The starting design was an antibody Fv modelled against the enamine deaminase RidA.

Target: MSIKFCNPKNVPMPAAGYSNLAIIPANRRLLVLAGQIGNIMNGDILDGIEAQYHQALDNINSIVLSEGGTFKDVARITIFLTEKPDNALIKKSNKHYFSEQPPAMSWIYVSELFRPDVKVEIEAIAAVN

Starting Fv: VH: EVQLQESGPSLVKPSQTLSLTCSVTGDLSLVLISSWIRKFPGNKLEYMGYIFKSFLSEYHPSLKSRISITRDTSKNQHYLQLSSVTTEDTATYYCANNNLKYWGEGTLVTVSA VL: DIVLTQSPATLSVTPGDSVSLSCRASQSIKQSLHWYQQKSHESPRLLIKYATELESGIPSRFSGSGSGTDFTLSINSVETEDFGMYFCQQNKKNPRTFGGGTKLEIK

A model of the two together, with the target as the first chain:
Amino acid sequence: MSIKFCNPKNVPMPAAGYSNLAIIPANRRLLVLAGQIGNIMNGDILDGIEAQYHQALDNINSIVLSEGGTFKDVARITIFLTEKPDNALIKKSNKHYFSEQPPAMSWIYVSELFRPDVKVEIEAIAAVN
Amino acid sequence: EVQLQESGPSLVKPSQTLSLTCSVTGDLSLVLISSWIRKFPGNKLEYMGYIFKSFLSEYHPSLKSRISITRDTSKNQHYLQLSSVTTEDTATYYCANNNLKYWGEGTLVTVSA
Amino acid sequence: DIVLTQSPATLSVTPGDSVSLSCRASQSIKQSLHWYQQKSHESPRLLIKYATELESGIPSRFSGSGSGTDFTLSINSVETEDFGMYFCQQNKKNPRTFGGGTKLEIK
Repeated sequence: MSIKFCNPKNVPMPAAGYSNLAIIPANRRLLVLAGQIGNIMNGDILDGIEAQYHQALDNINSIVLSEGGTFKDVARITIFLTEKPDNALIKKSNKHYFSEQPPAMSWIYVSELFRPDVKVEIEAIAAVN
Repeated sequence: EVQLQESGPSLVKPSQTLSLTCSVTGDLSLVLISSWIRKFPGNKLEYMGYIFKSFLSEYHPSLKSRISITRDTSKNQHYLQLSSVTTEDTATYYCANNNLKYWGEGTLVTVSA
Repeated sequence: DIVLTQSPATLSVTPGDSVSLSCRASQSIKQSLHWYQQKSHESPRLLIKYATELESGIPSRFSGSGSGTDFTLSINSVETEDFGMYFCQQNKKNPRTFGGGTKLEIK
């Protein structure tokens, strides 16, 4: 009973590499993650928006692994950015972490996050057994 | 604390592949992203690229066709390979972390016939 | 590529003098500008991150200012250990680039 990712026929196809809908089976434990930033274990925030993006996804993956899941169990991510990243590097990171069916997503540019050196924050919702 | 140390040949002939190793000791969590930087004669610094963990590398566009950065986490090492070198690749090569706070000692590589 | 232009190329001073080193970016990099010191036969040492933030362990006589395109590293009362090369580095836009450096030398 894994998460079902689909694009319903009655809505336009996704404009990028996301799923329009993630369906969580009944009786799964819902994991609601705090927004993850591009920090490492000692608290340092990595330099560069793409490095922060890679690290934020890795932090999400680590949290889900701690509860016995994998990135296939991430139903949705919401990505906040303060500037436009290199799209090719973002696609490489997504290819590594996302399964063949990507999560539901929002991609949002904001004027700033809670510190000037924080350029990325990613919220996630996952569901594991 | 973390220590980085470059190793490899100090002399390479034109058209060969330059291969360097960065060995990491101490707190490995500080170098999940590892970078290579080189300093040319005349004090010009160039950021060559990085590797994130063991799977994602990004390179300076001018080097993209001939550079490879890889990592072996079982040995706590990451590697630079630069193919088809010319005398213009003569430089001191450094490995460093993402924030460029922790640097190796640097190793001079001379490319000459 | 974002070009960082450092001036002057060489600055000759006596210990105790206060100095300012300039770095100008070819386009706005907001505050994504870092300063490094490199003494002879040593690796670069991070001094200032994000234009104004003093790195842990760096003496308070070093300070950074600026935003956008014009940045300054200031050394208040130069000490003999401060002589060497100074570089600025940006990471607002790939590729990361460094300035050409300013040599701080004893008069």

Numbering runs sequentially along each chain. H: and L: mark the binder's heavy and light chains, and unprefixed residues belong to the target. All structures here came from computation, and every gain, loss or tie was an estimate rather than a measurement.

CDR-H2 lay across the helical residues H54, Q55, D58, K92, S93, H96 and Y97, with H:K53 forming a salt bridge to D58. CDR-H3 and the light chain gathered hydrogen bonds around the loop residue D47, while L:K92 paired with E83. Each variant was compared with the parent sequence, meaning the best design up to that point.

## Variant 1: L:N94->W

In CDR-L3, L:N94 only grazed E50, D86 and L89. Its replacement with tryptophan was predicted to be beneficial, and the variant became the parent sequence.

L:W94 packed against L89, probably because the large indole could cover a hydrophobic side chain that asparagine hardly reached. H:Y50 also gained packing on H54, although H:L30 loosened from N42 and L:N91 lost a hydrogen bond to D47.

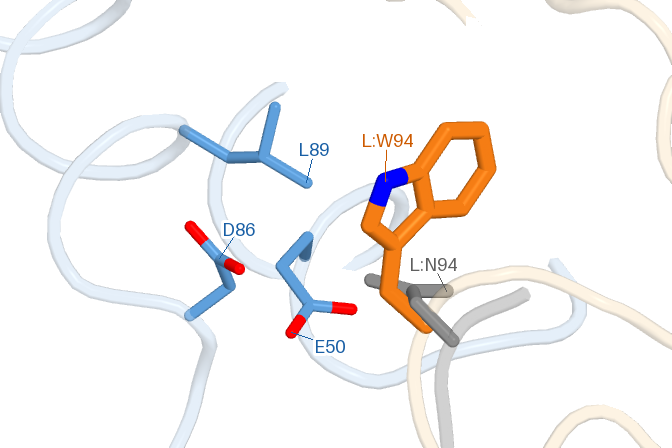
L:N94->W beside E50, D86 and L89, with the old side chain gray, the new one orange and target residues blue. Here and below, any dashes link polar atoms that lie close in one sampled model; only those that persist from model to model count as bonds in the text.

## Variant 2: H:L56->S

H:L56, in CDR-H2, rested on H54, K92 and S93. With serine there, the Fv was expected to be a much weaker binder.

Serine kept only a faint contact with K92. H:Y50 lost its hold on H54, and H:I33 came off A51. New CDR-H1 packing on I40 and N42 apparently could not make up for removing nonpolar bulk from between the helical residues.

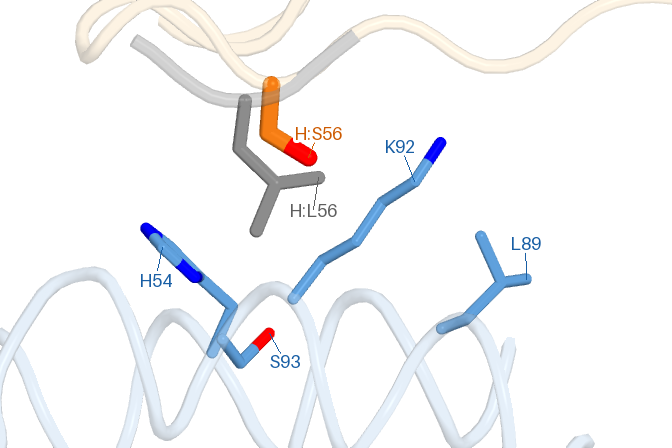
H:L56->S with H54, L89, K92 and S93.

## Variant 3: H:L30->I

In the parent sequence, H:L30 of CDR-H1 brushed the loop residues I40 and N42. The substitution to isoleucine was predicted to be neutral and was not kept.

The contacts stayed just as marginal. Moving a branch within an equally large hydrocarbon side chain seemingly offered this loop nothing new.

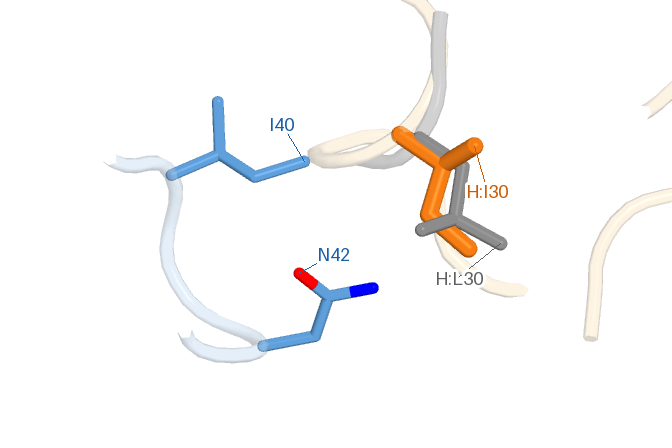
H:L30->I next to I40 and N42.

## Variant 4: H:F52->L

The ring of H:F52, in CDR-H2, lay against H54, Q55 and D58. Exchanging it for leucine was predicted to be strongly deleterious.

The complex could not be modelled with confidence, so there were no new contacts to interpret. Leucine is also hydrophobic, which suggested that the ring's size and flat shape mattered against this helix.

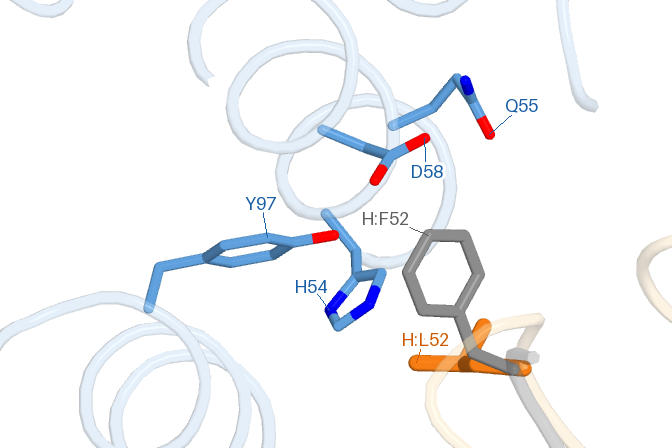
H:F52->L among H54, Q55, D58 and Y97.

## Variant 5: H:L56->A

This substitution put alanine in place of the leucine that contacted H54, K92 and S93. The variant was expected to be a far weaker binder.

The methyl group scarcely reached H54 and K92, and H:Y50 again lost packing on H54. Since both polar serine and nonpolar alanine fared badly, missing volume was the likelier explanation than polarity.

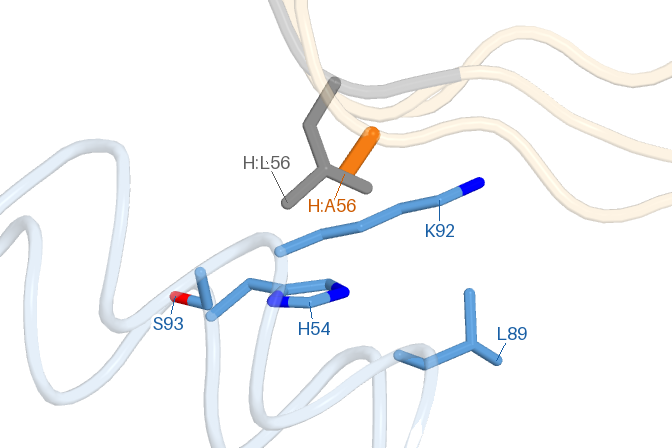
H:L56->A with H54, L89, K92 and S93.

## Variant 6: H:L32->N

H:L32, in CDR-H1, made only glancing contact with I40 and Q55. Asparagine here was expected to make the Fv a stronger binder, and it entered the parent sequence.

H:N32 formed a hydrogen bond to Q55. A poorly packed leucine probably contributed little, whereas an amide of similar size could pair with the glutamine's own amide.

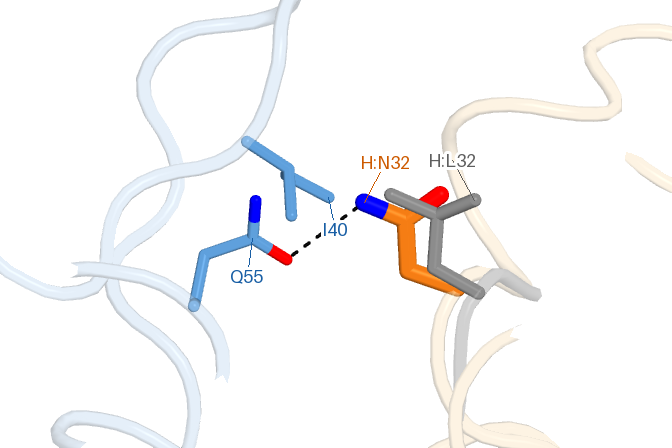
H:L32->N near I40 and Q55.

## Variant 7: H:L30->Y and H:L56->F

Two leucines became aromatic: H:L30, which now sat against N42, and H:L56, which covered H54, K92 and S93. Together the substitutions were predicted to be beneficial, and both were carried forward.

H:Y30 kept the packing on N42 and added a hydrogen bond to it. H:F56 retained the leucine's partners and also reached H96, consistent with a preference for bulk at that position. Neither substitution was tested alone, so the gain belonged to the pair.

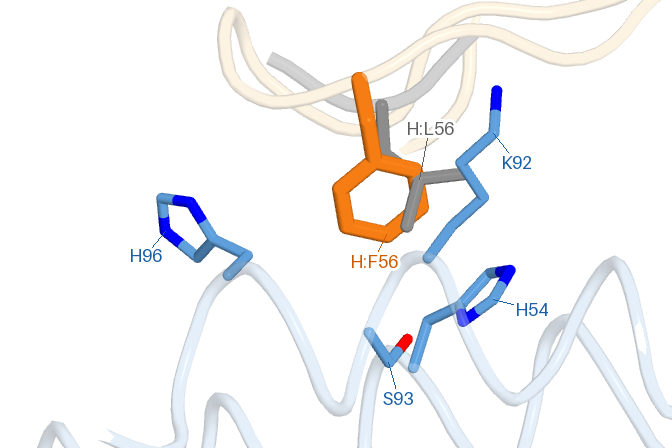
H:L56->F against H54, K92, S93 and H96.

## Variant 8: H:S54->D and L:N91->T

H:S54, in CDR-H2, had no lasting contact with the target. L:N91, in CDR-L3, packed on D47 and hydrogen-bonded to its side chain and backbone. The double substitution was predicted to be highly deleterious.

H:D54 found no partner, and L:T91 only skimmed D47 and K119. The Fv shifted, bringing H:F52 onto L46 and A51 while breaking the H:N32 bond to Q55. This variant alone could not show which substitution was responsible.

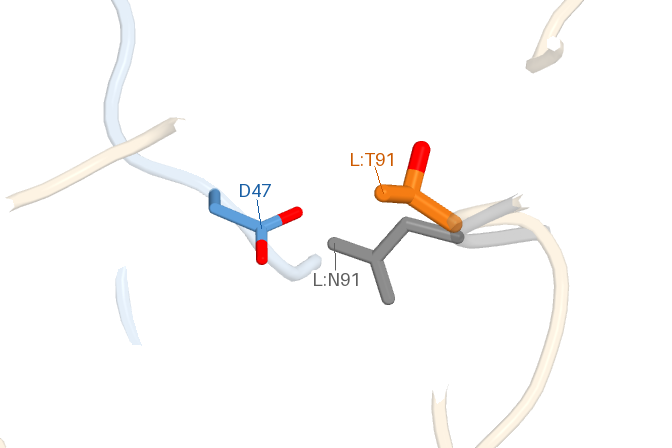
L:N91->T beside D47, with the old binder laid onto the new pose.

## Variant 9: H:S54->D

Here the noncontacting H:S54 was changed to aspartate by itself. The result was expected to be a much weaker binder.

The Fv shifted in a similar way, losing the hydrogen bonds from H:N32 to Q55 and from H:Y50 to H54. This substitution was therefore sufficient for a large predicted loss. The aspartate made no steady target contact, so direct contacts did not explain why. It may have disturbed the shape or charge balance of CDR-H2.

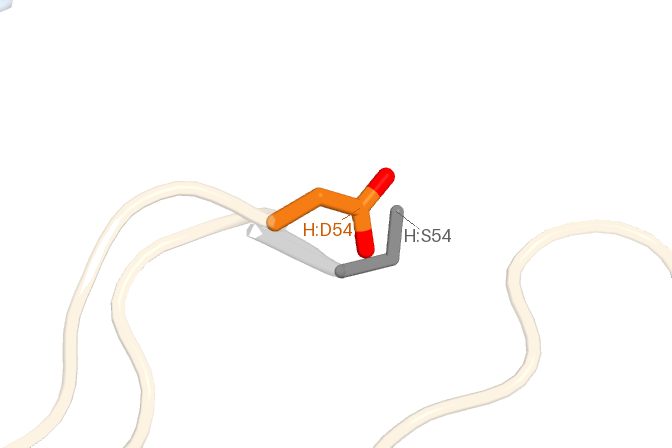
H:S54->D, with the old binder laid onto the new pose and no target residue close enough to draw.

## Variant 10: H:E58->A

In CDR-H2, H:E58 lay against L89 and formed a salt bridge with K92. Trimming it to alanine was predicted to be severely deleterious.

Both interactions vanished and the Fv moved, again giving up hydrogen bonds to H54 and Q55 while gaining contacts around L46 and D47. The glutamate likely helped position CDR-H2, using its carbon chain for packing and its carboxylate for charge pairing.

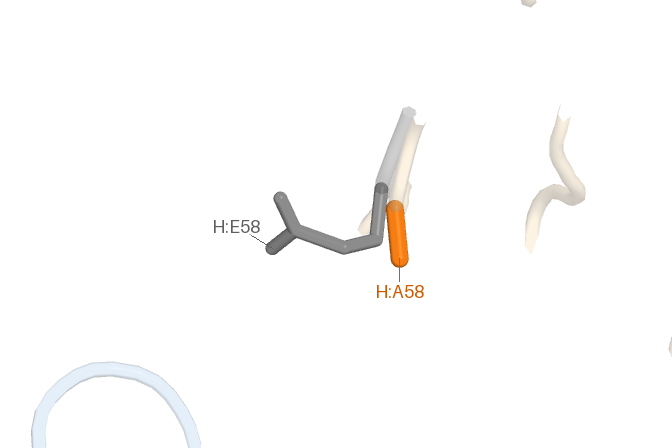
H:E58->A, with the old binder laid onto the new pose and no target residue within drawing range.

## Variant 11: H:S29->T

H:S29, in CDR-H1, touched the loop residue M41. Threonine was predicted to be neutral, so serine stayed.

H:T29 packed on the same methionine. Its extra methyl group seemed to fit without adding anything useful.

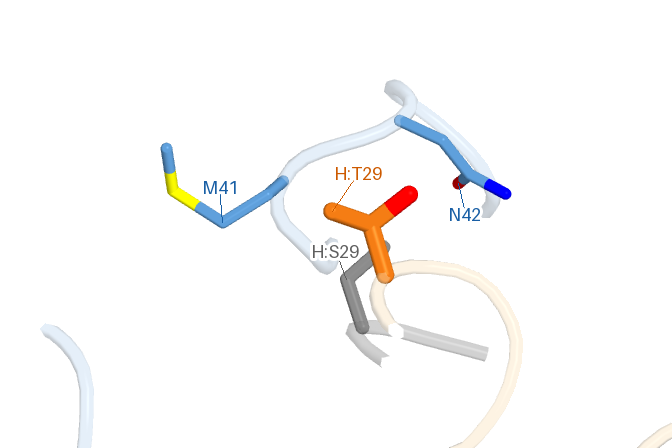
H:S29->T beside M41 and N42.

## Variant 12: H:N98->K

H:N98, in CDR-H3, hydrogen-bonded to the backbone of D47. With lysine in its place, the Fv was expected to be a far weaker binder.

No reliable binding arrangement emerged, leaving the cause uncertain. A positive charge might look attractive near D44 and D47, but the long lysine may not have fitted where a compact amide met the backbone.

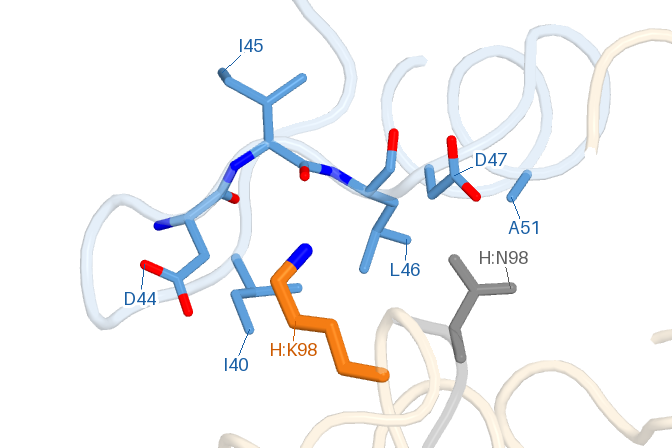
H:N98->K near I40, D44, I45, L46, D47 and A51, with the variant laid onto the earlier design's pose.

## Variant 13: L:S32->D

L:S32, in CDR-L1, had no persistent target contact in the parent sequence. Aspartate there was predicted to be neutral and was not adopted.

L:D32 made a salt bridge with K119 but also sat close to the negatively charged E83. Meanwhile, L:Y50 and L:N91 each lost a hydrogen bond to D47. These costs plausibly cancelled the new attraction.

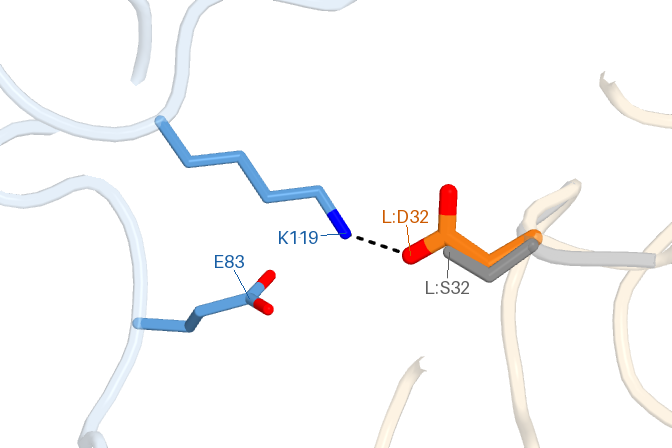
L:S32->D with E83 and K119.

## Variant 14: L:S32->D and L:N91->T

This variant combined aspartate at the noncontacting L:S32 with threonine at L:N91, a hydrogen-bond partner of D47. The pair was predicted to be neutral, leaving the parent sequence unchanged.

L:D32 again met both K119 and E83. L:T91 packed on D47 without the asparagine's hydrogen bonds, and H:N98 lost its backbone bond too. Added packing by H:Y30, H:E58 and H:N99 may have compensated. Threonine was tolerated in this setting, which supported H:S54->D as the main problem in variant 8.

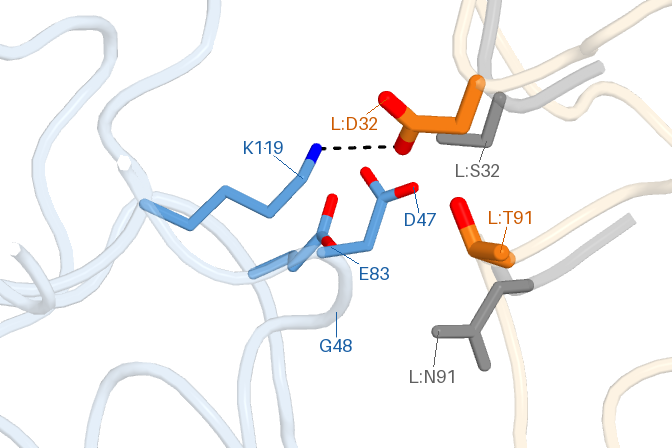
L:N91->T and L:S32->D with D47, G48, E83 and K119.

## The final design

The best design was variant 7, carrying L:N94->W, H:L32->N, H:L30->Y and H:L56->F. Its interface was modelled with confidence, and it was expected to be a much stronger binder than the starting Fv.

Final Fv: VH: EVQLQESGPSLVKPSQTLSLTCSVTGDLSYVNISSWIRKFPGNKLEYMGYIFKSFFSEYHPSLKSRISITRDTSKNQHYLQLSSVTTEDTATYYCANNNLKYWGEGTLVTVSA VL: DIVLTQSPATLSVTPGDSVSLSCRASQSIKQSLHWYQQKSHESPRLLIKYATELESGIPSRFSGSGSGTDFTLSINSVETEDFGMYFCQQNKKWPRTFGGGTKLEIK

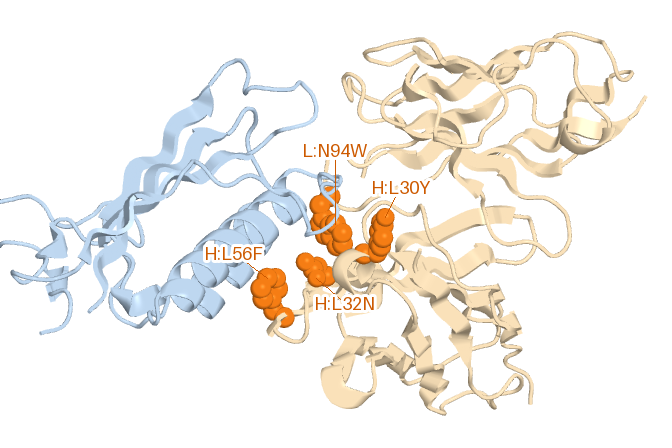
The whole final complex, with the target pale blue, the binder pale orange and side chains that differ from the start as orange spheres.

## What this target wants

The predictions favored a bulky CDR-H2 against the target's helices: an aromatic ring at H:52, a large hydrophobic residue at H:56, and glutamate at H:58 to meet L89 and K92. Around that core, they favored tryptophan at L:94 over L89 and asparagine at H:32 facing Q55. Tyrosine at H:30 suited N42, though its support came only alongside H:F56.

The D47 loop was held by many polar contacts. There the predictions favored keeping asparagine at H:98, while L:91 appeared more forgiving. Conservative swaps at H:29 and H:30 brought no predicted gain, nor did an acid between K119 and E83. The changes to avoid were shrinking H:52, H:56 or H:58, putting lysine at H:98, and putting aspartate at H:54, even though that position made no steady contact with the target.